# A minibinder against a DUF1579 protein

A phenylalanine sits in a loop beside the strands of our target, a DUF1579 domain-containing protein from Alphaproteobacteria. Facing it is a 67-residue helical minibinder. Every structure and binding outcome here is computed; none is measured.

Target: MKTMIAGAAGALALSGSAWAQQPAEPPAEALHYLIGEWDGTGWAAGPDGRRSEFRVHEIITSRAGGHAVSMQGAGYASFGEGQPERQVHDAFALMWADRDGSYHIRSVVMQGHTVETEIELGENSFQWGFDAGPMGETRYTTTVEDGVWHEVGERRTGEGDWTVFLEMTLERAG

Starting binder: MSKVEKLYKELEEAYKEVVKTTDNSPAVFFLFNKYLSKLMDVPDDDEEEKEKLKKRFIKELKELLEE

Predicted starting complex, target first:
């Protein structure tokens, strides 16, 4: 790659004394506990409080030299006794770390809707959300403990209390 | 008078009325959820698309009840 080396060398000349002020940080390490394959079940509730159950599979893969993870999620539900399962959820997301130490998610779901927002991190945990307009604020909190992925989806209208409308529990797949 | 709030309320009311009248409530719920996701992508000033979305939801909802 004779010609590519010249371009890269020019860009690296900007790394001087400014970088002595920044600690060296490992890429996106706060997301690495998610990496793997996960299977489980959950429920989601409508505005009437009625719960509908589903099965879910998640695949989390390290990307971009560890600076990001990709997330593939699929959900399936049976629409009645004896009925075959139908896919009710298909999502793809990227989560990554920026230079300033902030973490972000960008997702697209099977209906084509996209969200991009900052992630709030905890210990083996993350929370993100968005304003869903008339449906109110929505947020999702995931925590991994002892090989169990526990996720809760919450909804709030105005200044009201957060109400749980979704809960899932996944374990690492074999 | 929020236009998107009016549409959401119409979808919600249709869902609530139908879900209690059928044994196939998971199908009604996931259909409603599908249309909530679609609603988030309709520009607030696009009345033609809002009307199309509402009509499609109602049509699919009726089709579920005929099973």
């Amino acid at each position: 790659m004779k010609t590519m080396i010249a371009g890269a060398a020019g860009a690296l000349a900007l790394s001087g004394s400014a970088w002595a002020q920044q600690p060296a940080e490992p890429p996106a390490e706060a997301l690495h506990y998610l990496i793997g394959e996960w299977d489980g079940t959950g429920w989601a509730a409508g505005p009437d409080g009625r719960r509908s159950e589903f099965r879910v599979h998640e695949i989390i893969t390290s990307r971009a030299g560890g600076h990001a993870v990709s997330m593939q999620g699929a959900g399936y539900a049976s629409f009645g006794e004896g009925q075959p399962e139908r896919q009710v959820h298909d999502a793809f997301a990227l989560m990554w770390a920026d230079r300033d130490g902030s973490y972000h998610i960008r997702s697209v779901v099977m209906q084509g809707h996209t969200v991009e927002t900052e992630i709030e991190l905890g210990e083996n945990s993350f929370q993100w959300g968005f304003d869903a307009g008339p449906m109110g604020e929505t947020r999702y909190t995931t925590t991994v403990e002892d090989g169990v992925w526990h996720e809760v989806g919450e909804r709030r209208t105005g200044e009201g209390d957060w109400t749980v409308f979704l809960e899932m529990t996944l374990e690492r797949a074999g | 008078m929020s236009k998107v709030e009016k549409l959401y309320k119409e979808l919600e009311e249709a869902y609530k009325e139908v879900v209690k009248t059928t044994d196939n409530s998971p199908a009604v719920f996931f259909l409603f959820n599908k249309y909530l996701s679609k609603l988030m992508d309709v520009p607030d000033d696009d009345e033609e698309e809002k009307e199309k979305l509402k009509k499609r939801f109602i049509k699919e909802l009726k089709e579920l009840l005929e099973e």

Each trial mutates the working design, the best so far. Mutated residues belong to the binder, and the residues they contact belong to the target.

## The Pro47, Pro134 and Gln111 loops

Problem: In helix 1, Tyr8 touches Pro134 and Met135, Tyr15 lies against Pro47 and hydrogen-bonds to Asp48, and Val19 meets Arg50. How does predicted affinity respond to Tyr8 to Trp, Tyr15 to Lys and Val19 to Arg?

Solution: Predicted affinity falls sharply, and no reliable pose emerges. Losing Tyr15's ring or placing a positive charge beside Arg50 could be responsible.

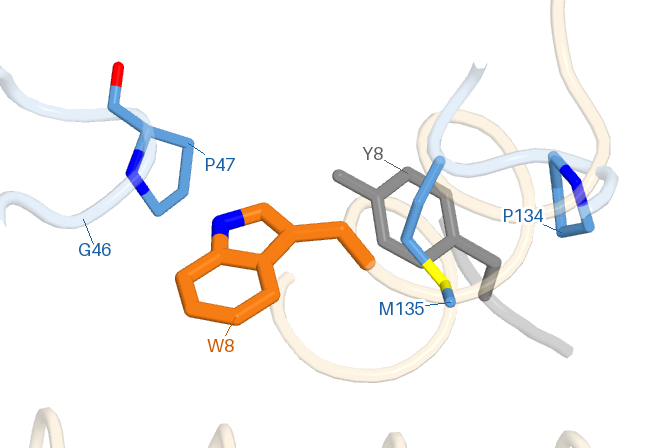
Tyr8 to Trp on the earlier pose near Pro134 and Met135, with the old side chain gray, the new one orange and target residues blue. Throughout, dashed lines are the polar contacts of just the one model drawn; the text follows the consensus of the predictions, so the two can differ.

Problem: In helix 2, Lys34 grazes Gln111 and Ser37 rests against it. Would Lys34 to Phe and Ser37 to Asp be an upgrade?

Solution: No, a predicted downgrade. Both touch Gln111, and Asp37 hydrogen-bonds to it, so the contacts don't explain the loss.

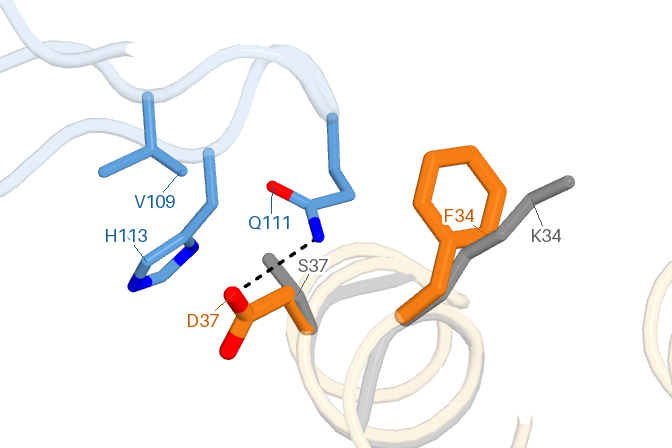
Ser37 to Asp and Lys34 to Phe beside Gln111 and His113.

Problem: Tyr8 and Leu39 both touch Pro134, while Lys16 touches Pro47. Is binding impaired by Tyr8 to Phe, Lys16 to Phe and Leu39 to Gln?

Solution: Yes, in the prediction. Phe8 keeps its partners and Phe16 adds Asp48, but Gln39 only brushes Met135. A polar amide may suit this greasy patch poorly.

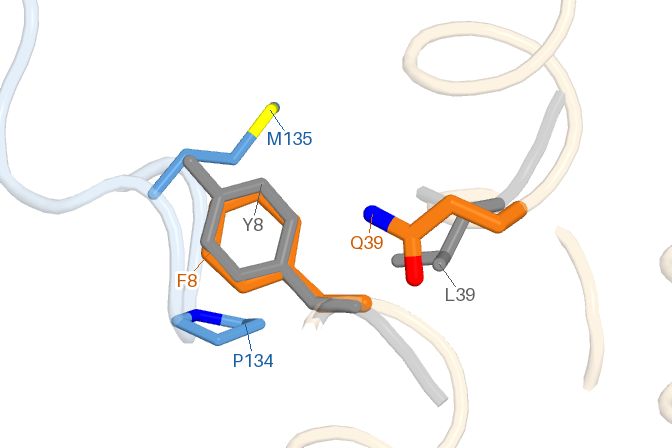
Tyr8 to Phe and Leu39 to Gln near Pro134 and Met135.

Problem: Lys16 meets Pro47, the loop residue Asn24 meets Phe79, and Lys34 skims Gln111. Does a variant with Lys16 to Tyr, Asn24 to Ile and Lys34 to Gln outperform the working design?

Solution: No, it is predicted to underperform badly. Tyr16 hydrogen-bonds to Pro47's backbone and Gln34 settles against Gln111, but Ile24 has no steady partner. Losing that hold on Phe79 may contribute.

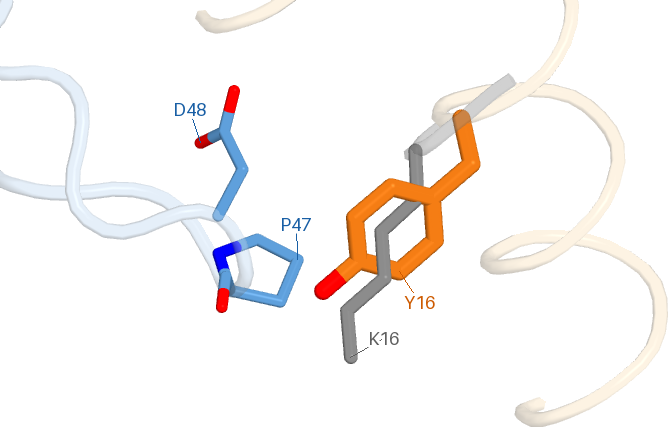
Lys16 to Tyr beside Pro47 and Asp48.

## His113 and Asp48

Problem: In helix 2, Pro26 lightly touches Ser52, Ser78 and Phe79, Leu36 meets Met135, and Asp41 hydrogen-bonds to His113's side chain and backbone. What follows from Pro26 to His, Leu36 to Met and Asp41 to Glu?

Solution: Predicted affinity falls. His26 contacts Ser52 and Met36 keeps Met135, but Glu41 touches His113 without hydrogen bonds. Aspartate's shorter reach may fit better.

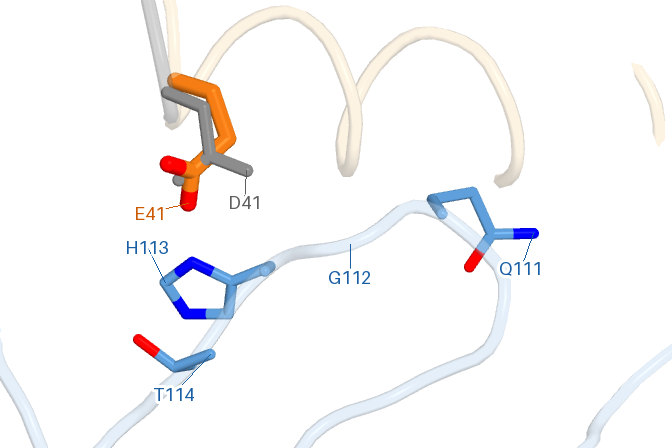
Asp41 to Glu beside His113 and Thr114.

Problem: Tyr15 bonds to Asp48, Lys20 in helix 1 grazes Arg50, and Asp41 bonds to His113. Suppose we swap Tyr15 to Asn, Lys20 to Arg and Asp41 to Trp. Is that an upgrade?

Solution: No, a large predicted downgrade, with no dependable pose. Asn probably cannot span Tyr15's distance, and Trp lacks Asp41's hydrogen-bond acceptors.

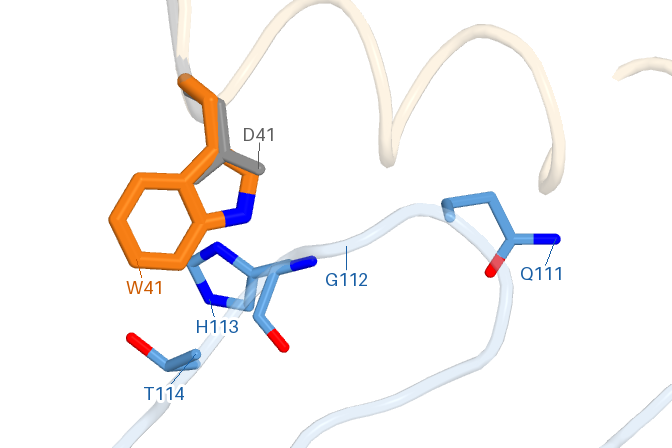
Asp41 to Trp on the earlier pose, near Gln111 and His113.

Problem: Tyr15 contacts Pro47 and Asp48, Ala27 in helix 2 meets Phe79, and Leu39 meets Pro134. Do Tyr15 to Phe, Ala27 to Thr and Leu39 to Tyr impair binding?

Solution: Yes, severely in the prediction, and the binder's placement is uncertain. Phe lacks the hydroxyl that could bond to Asp48, although the other, bulkier replacements may also interfere.

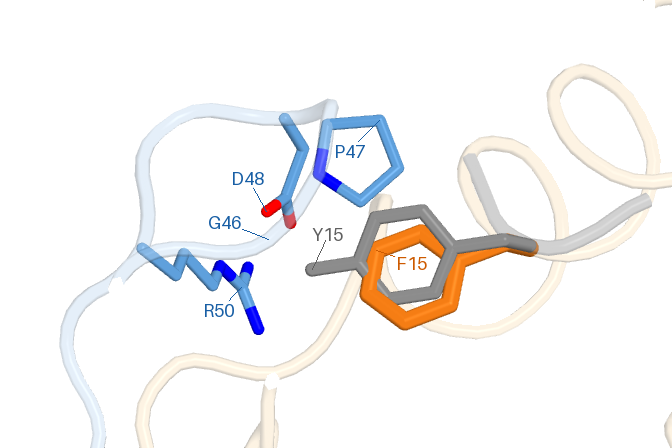
Tyr15 to Phe near Pro47, Asp48 and Arg50.

## The strands beside Phe79 and their surroundings

Problem: Val19 touches Arg50, and Phe29 in helix 2 covers Ala44, Ala45, Gly46 and Ser52. Does Val19 to Gln with Phe29 to Met outperform the working design?

Solution: No, it underperforms in the model. Gln19 gains a backbone hydrogen bond with Arg50, while Met29 keeps only Ala44 and Ser52. Methionine's flexibility may carry a cost here.

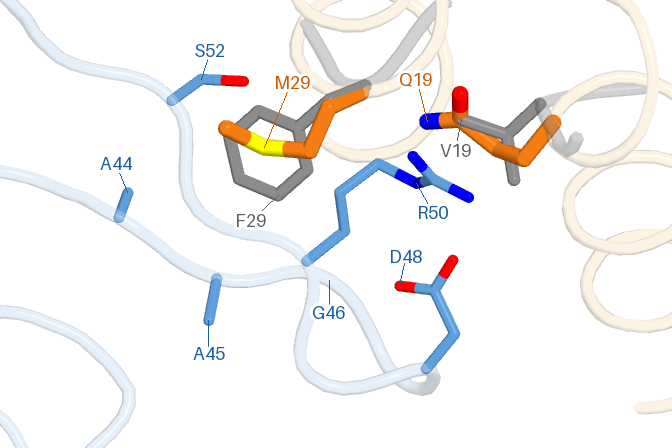
Phe29 to Met and Val19 to Gln near Ala44, Arg50 and Ser52.

Problem: Tyr8 meets Pro134 and Met135. In helix 2, Phe30 nestles among Ser52, Ala77, Phe79 and Val88, and Phe32 meets Pro47. How does affinity change with Tyr8 to Leu, Phe30 to Ile and Phe32 to His?

Solution: Predicted affinity plunges, leaving no trustworthy pose. Each replacement is smaller, so thinner hydrophobic packing is a plausible cause.

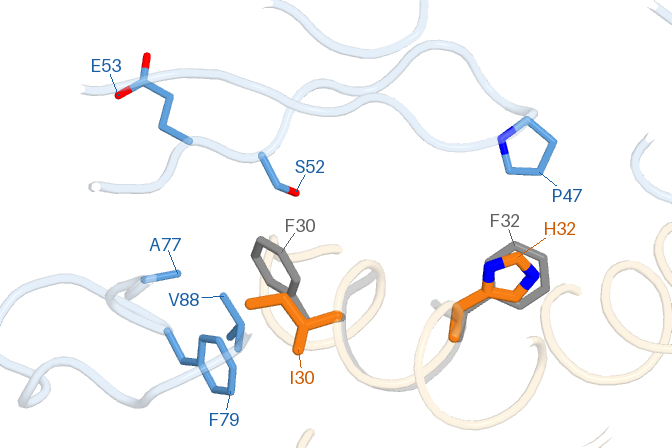
Phe30 to Ile and Phe32 to His on the earlier pose, near Phe79, Val88 and Pro47.

Problem: Val4 in helix 1 skims Pro134, and Phe30 occupies the pocket by Phe79. Would Val4 to Trp and Phe30 to Ile be an upgrade?

Solution: No, a steep predicted downgrade, again without a settled pose. Ile30 is common to this trial and the previous one, suggesting that it underfills the pocket.

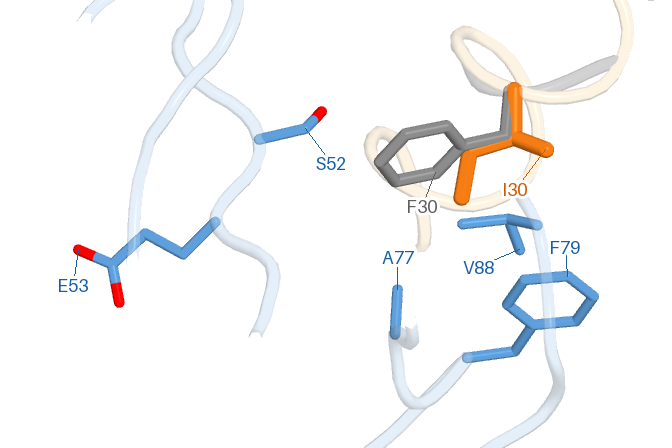
Phe30 to Ile among Ser52, Ala77, Phe79 and Val88.

Problem: Tyr8 covers Pro134 and Met135, and Asp41 bonds to His113. Is binding impaired by Tyr8 to Lys and Asp41 to Glu?

Solution: Yes, predicted binding weakens. Lys8 retains only Met135, and the binder's Met40 loses Ala132 and Met135. This time Glu41 hydrogen-bonds to His113 and Thr114's backbone, yet both glutamate variants miss the bond to His113's backbone, which may matter.

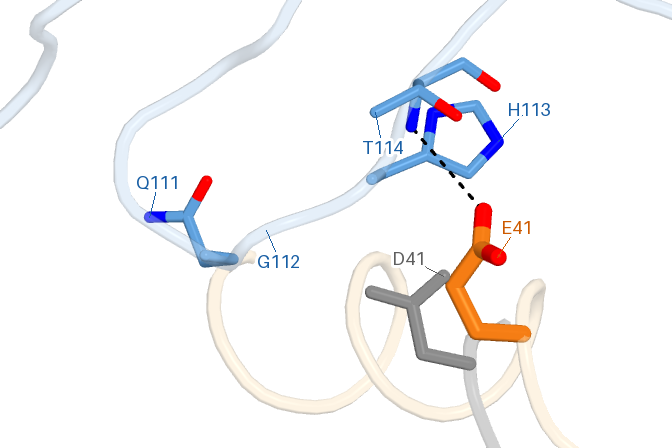
Asp41 to Glu near His113 and Thr114.

Problem: Pro26 brushes Ser52, Ser78 and Phe79, beside Phe30's pocket. Does Pro26 to Asp with Phe30 to Trp outperform the working design?

Solution: Yes, it is predicted to outperform and becomes the working design. Asp26 hydrogen-bonds to Ser52, while Trp30 keeps the old partners and reaches Phe54. A fuller pocket, the polar bond or both may help.

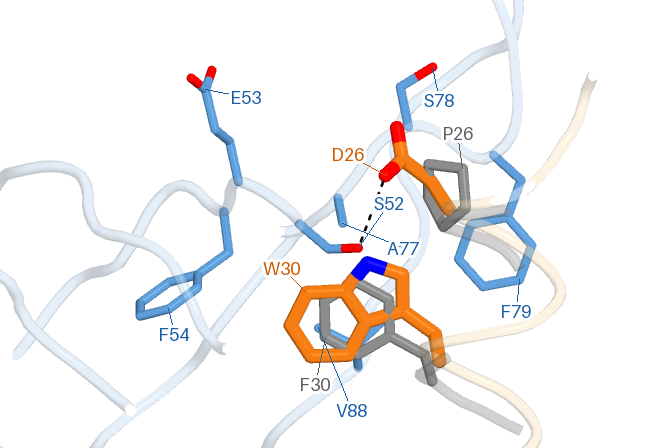
Phe30 to Trp and Pro26 to Asp near Ser52, Phe54 and Phe79.

## Around Pro47, Arg50 and the rim

Problem: Tyr8 still touches Pro134 and Met135, and Lys16 touches Pro47. What do Tyr8 to Phe and Lys16 to His do to affinity?

Solution: Predicted affinity falls. His16 adds Asp48, but Phe8 now meets Lys2, while the binder's Leu36 and Met40 pick up Thr3 and Met4. The target's N-terminus may be intruding on the interface.

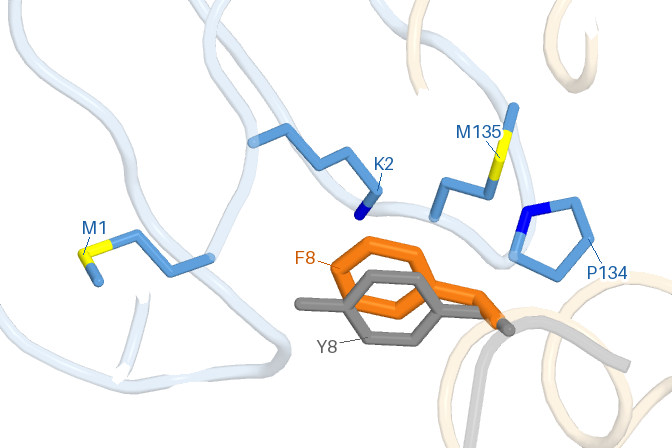
Tyr8 to Phe with Met1, Lys2, Pro134 and Met135.

Problem: Glu12 in helix 1 touches Pro47, Ser25 in helix 2 touches Arg50, and Phe29 covers Ala44 through Gly46 and Ser52. Would Glu12 to Val, Ser25 to Pro and Phe29 to Val be an upgrade?

Solution: Yes, a predicted upgrade, and all three carry forward. Val12 and Pro25 keep their partners, Val29 meets Arg50 and Ser52, and the binder's Trp30 gains Ala44, though some contacts elsewhere disappear. Valine may suit nonpolar Pro47, and proline may steady the helix's start. Unlike Met29, Val29 is compact and sits beside Trp30, perhaps giving it room.

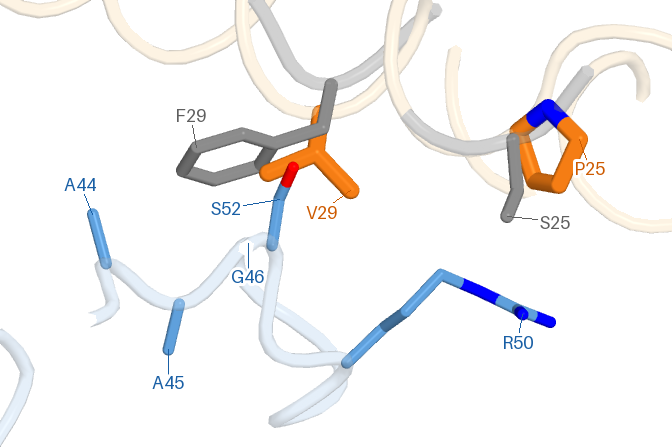
Phe29 to Val and Ser25 to Pro near Ala44, Arg50 and Ser52.

Problem: Asn24 now grazes Phe79 and Gly80, Phe32 meets Pro47, and Ser37 meets Gln111. Do Asn24 to Glu, Phe32 to Leu and Ser37 to Met impair binding?

Solution: Yes, the prediction worsens. Glu24 skims Phe79, Leu32 keeps Pro47, and Met37 adds His113. The contacts offer no clear explanation, though proline often favors an aromatic neighbor.

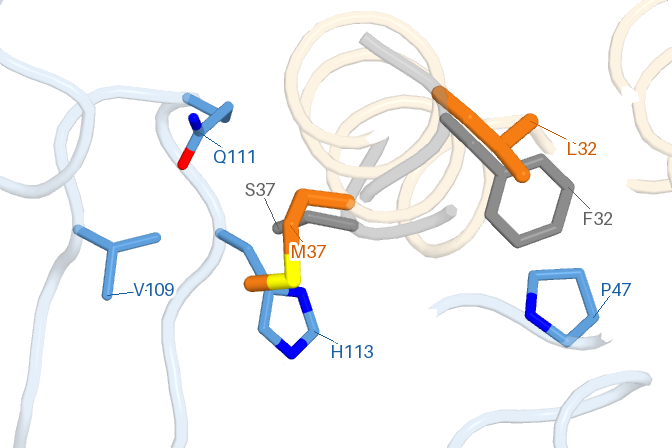
Ser37 to Met and Phe32 to Leu near Gln111, His113 and Pro47.

Problem: Glu5 in helix 1 touches Pro134, and Ala27 touches Phe79. Does Glu5 to Tyr with Ala27 to Tyr outperform the working design?

Solution: No, they are predicted to perform alike, so neither mutation is kept. Tyr27 hydrogen-bonds to Arg86, while Tyr5 makes only glancing contacts. The binder's Asp26 trades its Ser52 bond for an Arg50 salt bridge, and Trp30 loses Ala77. Gains and losses may cancel.

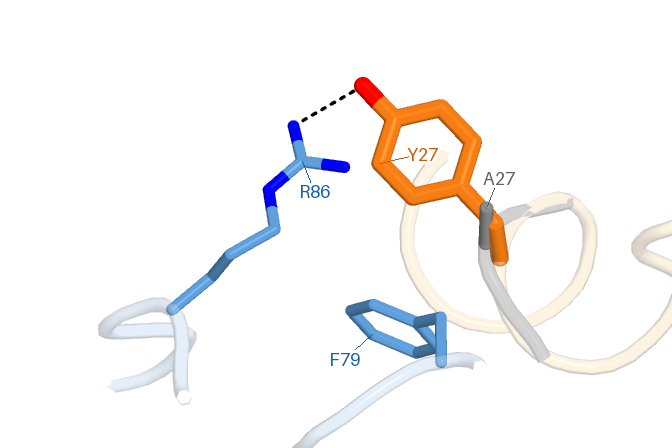
Ala27 to Tyr beside Phe79 and Arg86.

## What the target wants

The best design carries Glu12 to Val, Ser25 to Pro, Pro26 to Asp, Phe29 to Val and Phe30 to Trp. It is predicted to bind better than the start, with a confidently modelled interface.

Final binder: MSKVEKLYKELVEAYKEVVKTTDNPDAVVWLFNKYLSKLMDVPDDDEEEKEKLKKRFIKELKELLEE

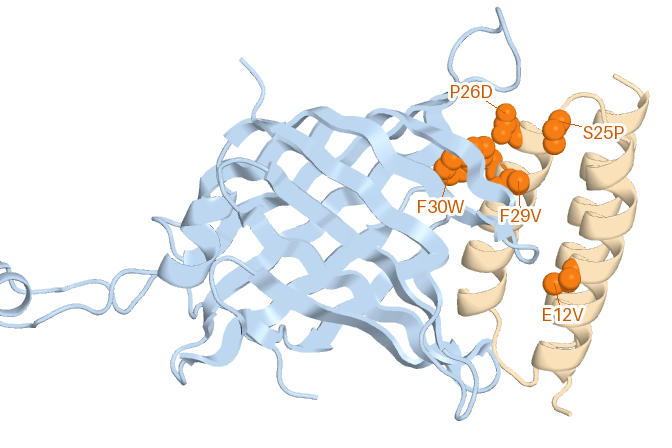
The final complex, with the target pale blue, the binder pale orange and the changed side chains as orange spheres.

No mutation is tested alone, so individual roles remain inferences. The predictions favor a large aromatic at binder position 30, with Trp filling the space among the target's Ala44, Phe54, Ala77, Phe79 and Val88. Nearby, they favor Asp26 bonding to Ser52, and compact Pro25 and Val29 against Arg50.

The target's Pro47 appears to suit nonpolar cover from the binder's Val12, Tyr15 and Phe32, with Tyr15 also bonding to Asp48. Elsewhere, the predictions favor keeping Tyr8 and Leu39 against Met135, and short, acidic Asp41 against His113.

They disfavor combinations that shrink position 30, replace Tyr8, Tyr15 or Asp41, or put rings at position 16. Extra contacts with the target's Asp48 or Gln111 are not enough to improve predicted binding.